# Side-chain swaps in a nanobody against the mitomycin resistance protein

A leucine on a loop between helices marked our site on the bacterial mitomycin resistance protein. Side chains from the starting nanobody's CDR1, CDR3 and framework all converged on it. Every structure here was computed rather than measured, and every effect on binding was a prediction.

The target: MNPAKVDRKHLLHLTDLPNVGPACEKDLQRIGIRVAAQLRGRDAYDMYAQLCLRTGVLHDPCVIDVFLSITRFMQGEAPRPWWAFSAERKATLASEAPLSLG

The starting nanobody: EVQLVESGGRLVRTGGSLRLSCAASGFTLRNYFVGWFRQAPGKEREVVAAIYWSNGRAWHADFVKGRFTISRDNAKNTVYLQMNSLKPEDTAVYYCAAFDLTADRSSPSDGVYWGQGTQVTVSS

Structure prediction before any mutation:
Amino acid sequence: MNPAKVDRKHLLHLTDLPNVGPACEKDLQRIGIRVAAQLRGRDAYDMYAQLCLRTGVLHDPCVIDVFLSITRFMQGEAPRPWWAFSAERKATLASEAPLSLG
Amino acid sequence: EVQLVESGGRLVRTGGSLRLSCAASGFTLRNYFVGWFRQAPGKEREVVAAIYWSNGRAWHADFVKGRFTISRDNAKNTVYLQMNSLKPEDTAVYYCAAFDLTADRSSPSDGVYWGQGTQVTVSS
């Protein structure tokens, strides 16, 4: 869903989450996420690794940005477009520091 | 020249152990997500294990959990797959692949390097 249209009080389908379309919904289901509440406590980098393991393919890096957007949204942050997270992803993956706890 | 080279595949007995290596040349794995894949004849390719190079966090498929371990050596620009308690069903060509997750866009050919594969054969 377009982040500008997201209503936190009406998360009935995964596609009600920011940046989640039908393809992303299928990807979330492949890693065992069927409802938005299951994103609480999840880590976007763990989710990406699990998706690659379950599908047997390497996915577009912007999938990490979508996963960051939905996990942060479920932590209470305002819905934001996925590209707002690209700089963070690049900095995190280029760093020798541990990934964020998830 | 940029390439990944797998090595260490050979014939081993059931219950045996083997270590595969995947060495990158012409580039550093620093920003990469690296995975081990396998494909047996007539079967689909499957992911065995994966690692984020930057911090060494690793994941293993359920069918190898407790038997196989992915790891990295920064100094050697190399990823390993330690395989213990090998079974005949582990017989396959093993491939490594590296994907640059700091890229803005992905293409199957643009941010991904694949090795040529190394054969692992487990005899009963």

That leucine was the target's Leu58, numbering each chain sequentially rather than by an antibody scheme. Every swap was in the nanobody, and the residues it touched were the target's. Each variant was made from, and compared with, the best design so far, which we will call the template.

1. We begin in CDR3 with L101D. The nanobody's Leu101 lay among the target's Tyr48, Pro61, Ile64 and Leu93, its backbone hydrogen-bonded to Arg89. The swap was predicted to impair binding severely. No reliable pose emerged, probably because a carboxylate is costly to bury among such nonpolar neighbors.

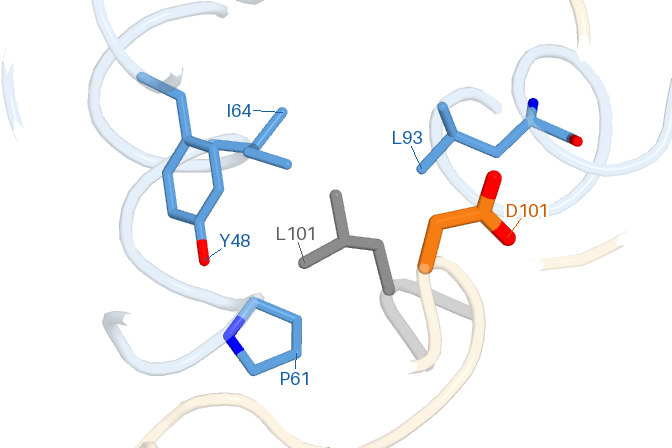
L101D laid onto the template's pose near target Tyr48, Pro61, Ile64 and Leu93, with the old side chain gray, the new one orange and target residues blue. Throughout, dashed lines are the polar contacts of just the one model drawn; the text follows the consensus of the predictions, so the two can differ.

2. R57F replaced a CDR2 arginine that formed salt bridges with the target's Asp43 and Asp46. This was computed to be strongly unfavorable. The variant could not be placed with confidence, suggesting that the acidic patch needed a positive partner, which a phenyl ring could not provide.

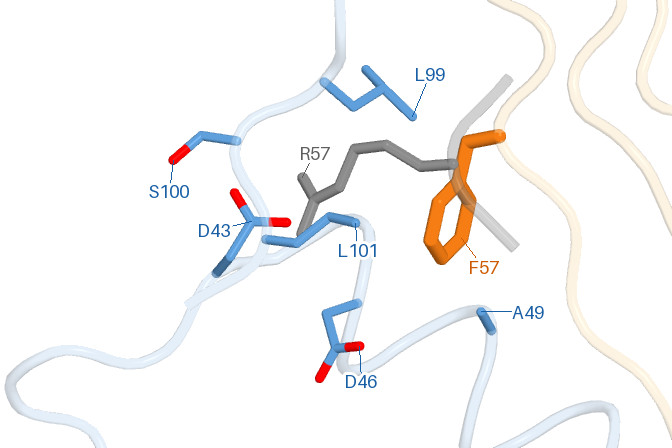
R57F near target Asp43, Asp46 and Ala49.

3. A103I enlarged a CDR3 residue whose backbone hydrogen-bonded to the target's Arg89. Binding was predicted to improve, and the variant became the template. Ile103 kept that bond and added no contact of its own. Elsewhere, the nanobody's Thr102 gained packing on Leu93 and its Arg105 on Asp60, while its Phe99 left His59 and its Val112 left Leu58. The branched side chain may have acted indirectly, by reshaping the loop.

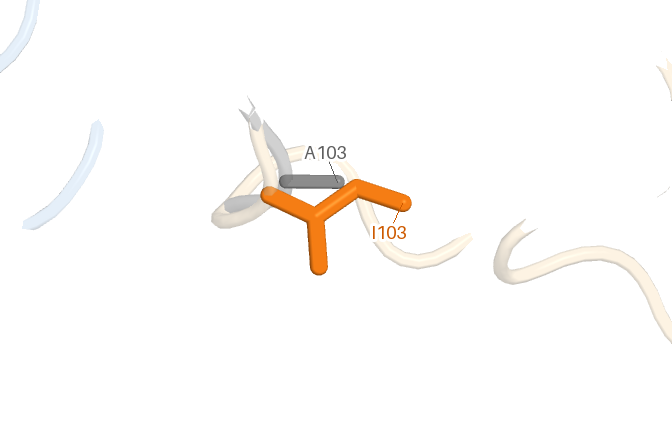
A103I, with no target residue close enough to be drawn.

4. In CDR1, Asn31 rested against the target's Ala94, and N31W put a large ring there. The result was computed to be unfavorable. Trp31 still reached only Ala94, so its extra bulk apparently found nothing useful to fill.

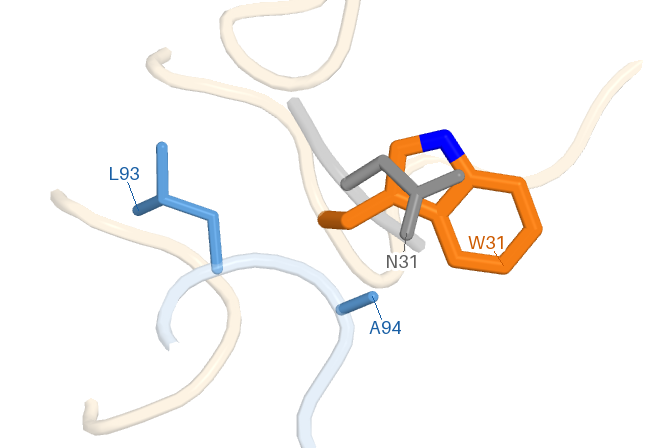
N31W beside target Leu93 and Ala94.

5. N31G removed the same asparagine side chain from beside Ala94. This swap was predicted to improve binding and was carried forward. Gly31 made a backbone-to-backbone hydrogen bond with the target's Leu93, and the nanobody's Ser54 settled against that leucine too, though its Asn55 lost contact with Pro98. Glycine's small size and flexibility probably let the main chain come closer.

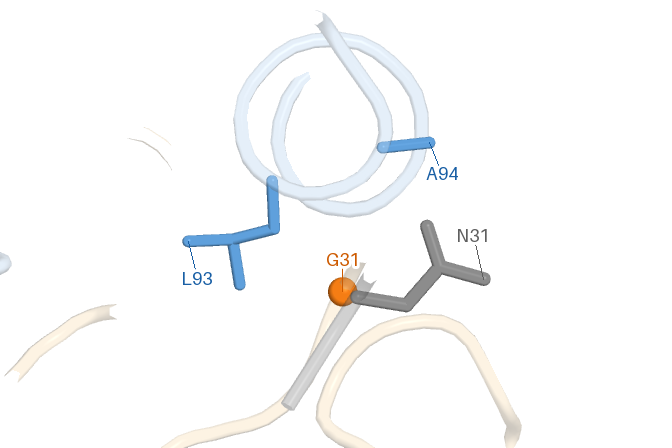
N31G beside target Leu93 and Ala94.

6. R105S/V112L changed CDR3 in two places. Arg105 lay against the target's Asp60 and Pro61, forming a salt bridge with the former, while Val112 had no consistent partner. The pair was computed to be favorable and entered the template. Ser105 hydrogen-bonded to Asp60, Leu112 grazed Leu58, and the nanobody's Phe99 regained His59. A compact polar residue may have suited this target loop, but neither swap was tested alone.

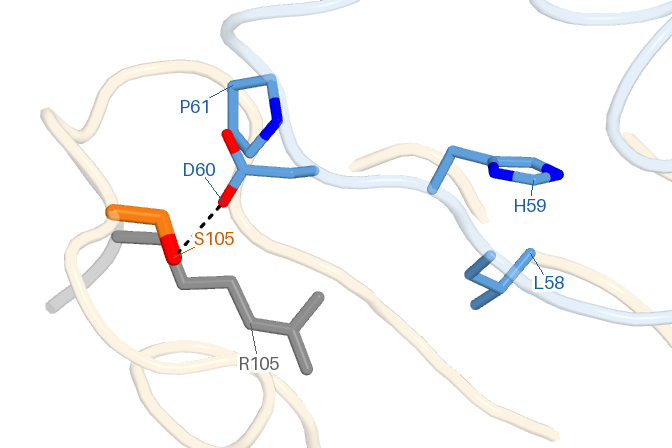
R105S near target Leu58, His59, Asp60 and Pro61.

7. F33Y/D100T paired a CDR1 swap with one in CDR3. Phe33 nestled among the target's Tyr48, Ala49, Cys52 and Leu58, whereas Asp100 only brushed Pro61. Together the swaps were predicted to impair binding greatly, and no dependable pose remained. The added hydroxyl may have crowded a nonpolar hollow, although losing the aspartate could also have disturbed CDR3.

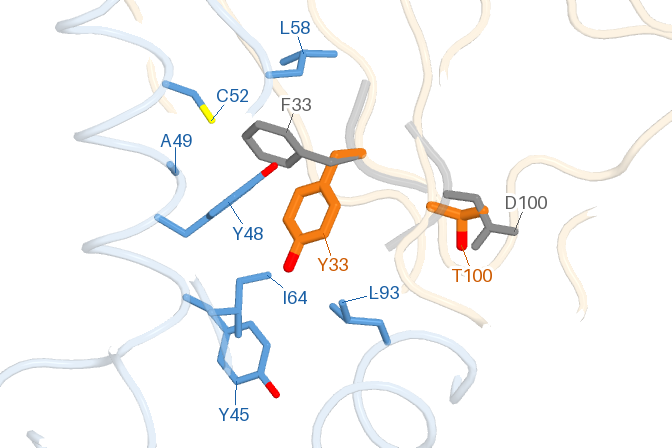
F33Y/D100T laid onto the template's pose, near target Tyr48, Ala49, Cys52 and Leu58.

8. G31Q put a side chain back where glycine's backbone bonded to the target's Leu93. It was computed to be highly unfavorable. The bond disappeared, and Gln31 merely skimmed Leu93 and Ala94. The nanobody's Ser54, Phe99 and Thr102 also lost their packing on Leu93, His59 and Ala94, respectively. As with asparagine and tryptophan, a side chain here seemed to prevent a close backbone approach.

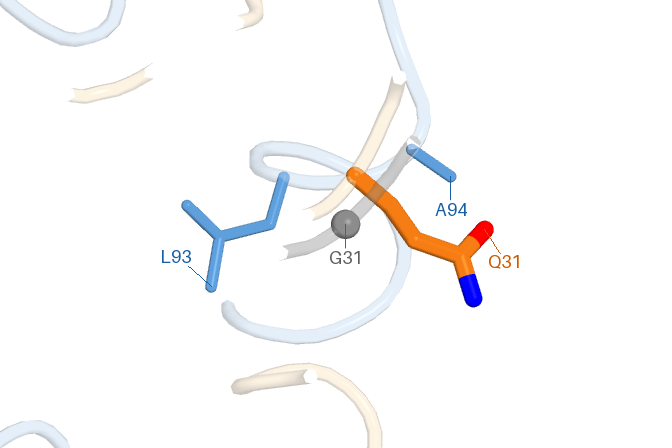
G31Q beside target Leu93 and Ala94.

9. F99A took away a CDR3 ring that stretched along the target's Leu58, His59, Asp60 and Pro61. Predicted binding improved, making this the new template. Ala99 touched only Leu58, against which the nanobody's Leu112 now packed as well. A better fit around that leucine may have outweighed the lost contacts.

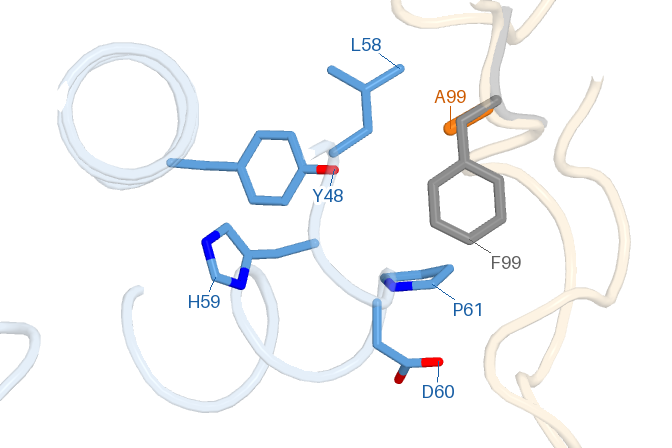
F99A near target Tyr48, Leu58, His59, Asp60 and Pro61.

10. W53E/L101V altered a CDR2 tryptophan that hydrogen-bonded to the target's Glu96, along with the CDR3 leucine lying among Tyr48, Pro61, Ile64 and Leu93. The combination was predicted to impair binding. Val101 kept the leucine's partners, but Glu53 had no stable contact. The nanobody's Ser54 gained a hydrogen bond to the Leu93 backbone, while its Arg30 lost one to the Ala94 backbone and its Asp104 lost a salt bridge to Arg89. Repulsion from Glu96 was a plausible cause, though the shorter valine could have contributed.

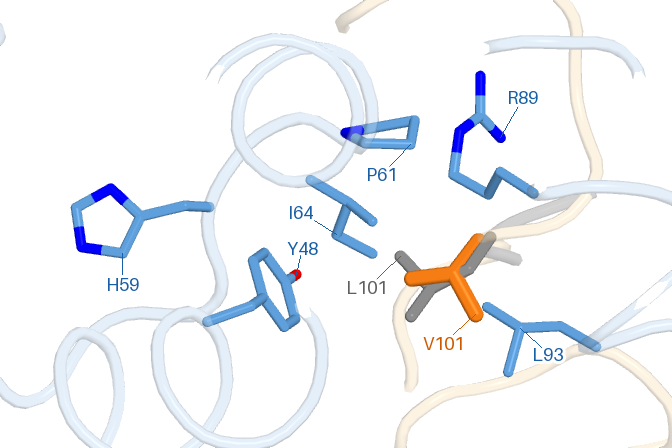
L101V among target Tyr48, Pro61, Ile64, Arg89 and Leu93.

11. F33L exchanged the ring lodged against the target's Tyr48, Ala49, Cys52 and Leu58 for an aliphatic side chain. The computed effect was very unfavorable. Leu33 retained only Tyr48, suggesting that hydrophobicity could not substitute for the ring's breadth and shape.

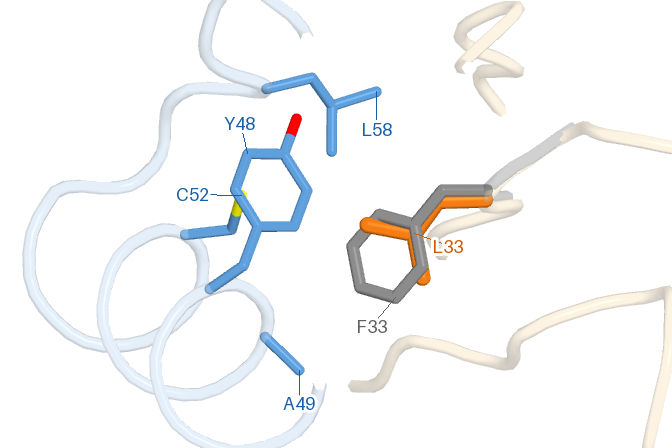
F33L among target Tyr48, Ala49, Cys52 and Leu58.

12. A99Y returned a ring to the position where alanine touched the target's Leu58. Predicted binding was essentially unchanged, so the template kept alanine. Tyr99 spanned Leu58 through Pro61, as phenylalanine had, while the nanobody's Leu101 lost Ile64. A ring could evidently fit, and the contacts did not explain why tyrosine matched alanine when phenylalanine had not.

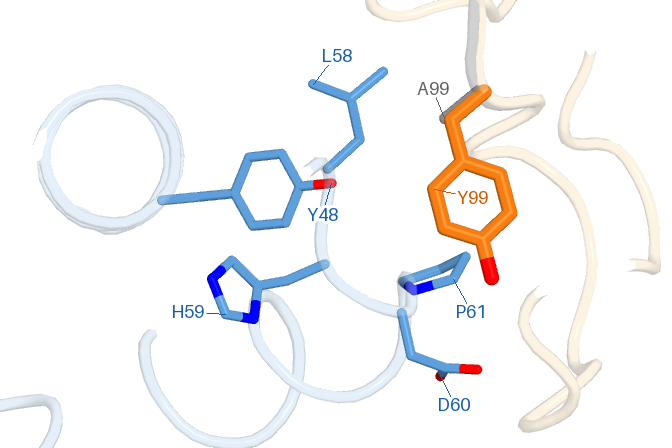
A99Y near target Tyr48, Leu58, His59, Asp60 and Pro61.

13. F33S/Y52F removed the CDR1 ring from its hollow beside the target's Tyr48 and Leu58, and took the hydroxyl from CDR2's Tyr52. That tyrosine had leaned on Tyr45 and Leu93 and hydrogen-bonded to the Tyr45 backbone. Binding was predicted to be sharply impaired. With no trustworthy pose, lost packing and a lost hydrogen bond were both plausible reasons, and their shares could not be separated.

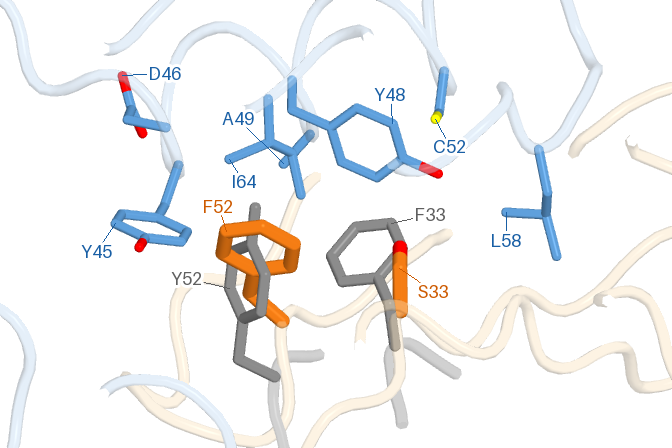
F33S/Y52F near target Tyr45, Tyr48, Ala49, Cys52 and Leu58.

14. F33V set a small branched residue where phenylalanine met the target's Tyr48, Ala49, Cys52 and Leu58. This was computed to be unfavorable. Val33 reached only Leu58; the nanobody's Tyr52 picked up Tyr48, and its Leu112 lost Leu58. Valine probably underfilled the hollow, with the new tyrosine contact perhaps making the loss milder than with leucine.

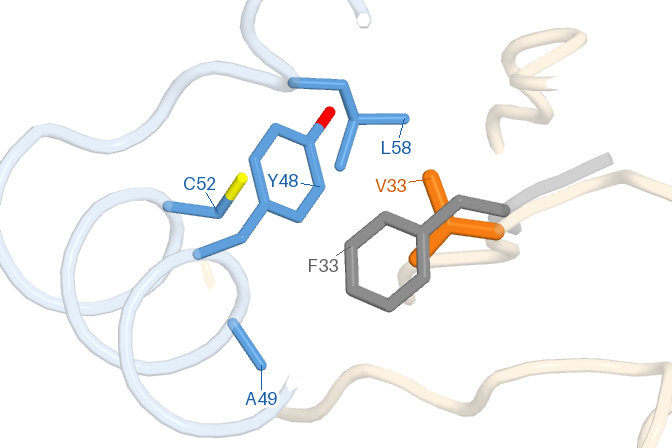
F33V among target Tyr48, Ala49, Cys52 and Leu58.

15. R30K traded one positive residue for another in CDR1. Arg30 hydrogen-bonded to the backbone of the target's Ala94 and lay against Glu96 in a salt bridge. The swap was computed to be about neutral, and arginine stayed. Lys30 kept the hydrogen bond and packed against Ala94 instead of Glu96, so the salt bridge appeared dispensable.

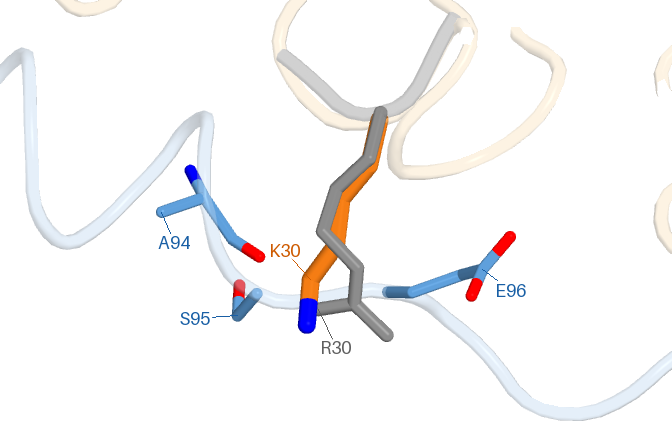
R30K beside target Ala94, Ser95 and Glu96.

16. T102S trimmed a methyl group from a CDR3 threonine touching the target's Leu93 and Ala94. It made little difference to predicted binding and was not adopted. Ser102 kept only Ala94, implying that this position's contact with Leu93 contributed little.

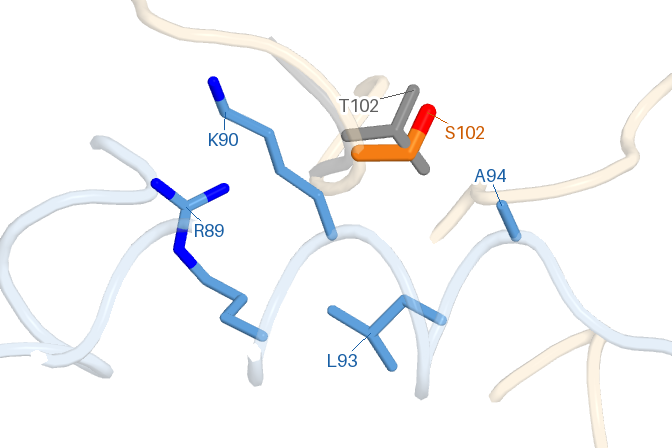
T102S near target Arg89, Lys90, Leu93 and Ala94.

17. A98S/T102F added a hydroxyl to CDR3's Ala98, which scarcely reached the target's Leu58, and replaced the threonine on Leu93 and Ala94 with a ring. The variant was predicted to impair binding. Ser98 remained peripheral, while Phe102 lay against Lys90 and Ala94. The ring may have been too bulky beside this helix, but the serine could not be ruled out.

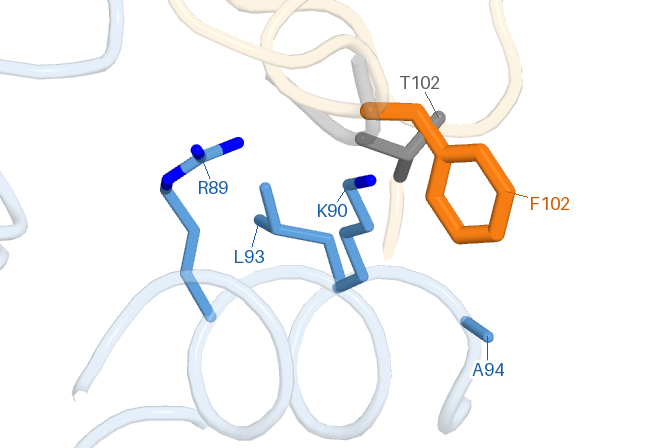
T102F near target Arg89, Lys90, Leu93 and Ala94.

18. S105N lengthened the CDR3 serine that hydrogen-bonded to the target's Asp60 and touched Pro61. Computed binding stayed about level, and the template kept serine. Asn105 packed against Pro61 and Cys62 and bonded to the Cys62 backbone, apparently an even exchange for the bond to Asp60.

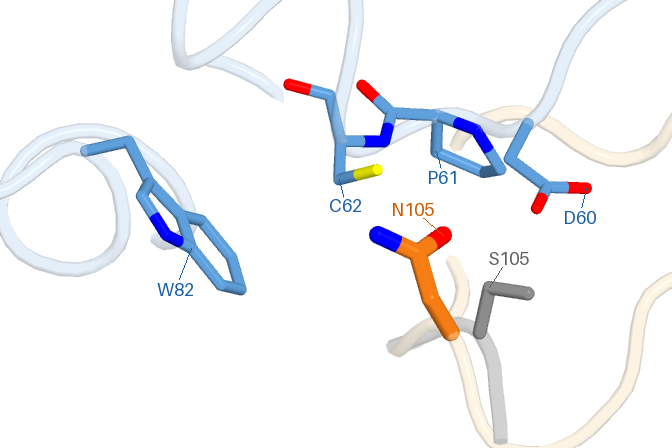
S105N near target Asp60, Pro61, Cys62 and Trp82.

The best design overall was therefore variant 9, carrying N31G/F99A/A103I/R105S/V112L. It was predicted to bind far better than the starting nanobody, and its interface was modelled with confidence.

Its sequence: EVQLVESGGRLVRTGGSLRLSCAASGFTLRGYFVGWFRQAPGKEREVVAAIYWSNGRAWHADFVKGRFTISRDNAKNTVYLQMNSLKPEDTAVYYCAAADLTIDSSSPSDGLYWGQGTQVTVSS

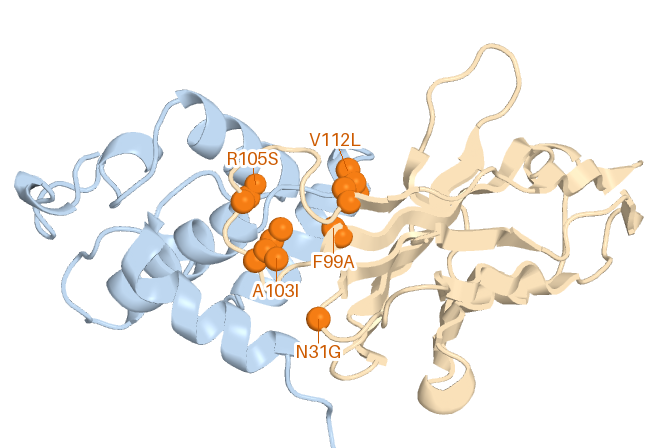
The whole final complex, with the target pale blue, the nanobody pale orange and the side chains that differ from the start as orange spheres.

So what did this target want from a binder? The predictions favored a well-fitted nonpolar center, with the nanobody's Phe33 against the target's Tyr48, Ala49, Cys52 and Leu58, and its Leu101 among Tyr48, Pro61, Ile64 and Leu93. Around that center they favored a positive Arg57 facing the target's Asp43 and Asp46, and glycine at position 31, whose backbone could reach Leu93. The nanobody's Tyr52 and Trp53 supplied hydrogen bonds from aromatic side chains, although neither was changed alone.

In CDR3, the predictions favored isoleucine over alanine at 103, alanine or tyrosine at 99, and Ser105 together with Leu112. They tolerated conservative swaps at nanobody positions 30, 102 and 105. They argued against replacing Phe33, putting aspartate at 101, trading Arg57 for a nonpolar ring, or giving position 31 a sizable side chain. Less certainly, since the evidence came from paired swaps, they also argued against an acid at 53 and a bulky ring at 102.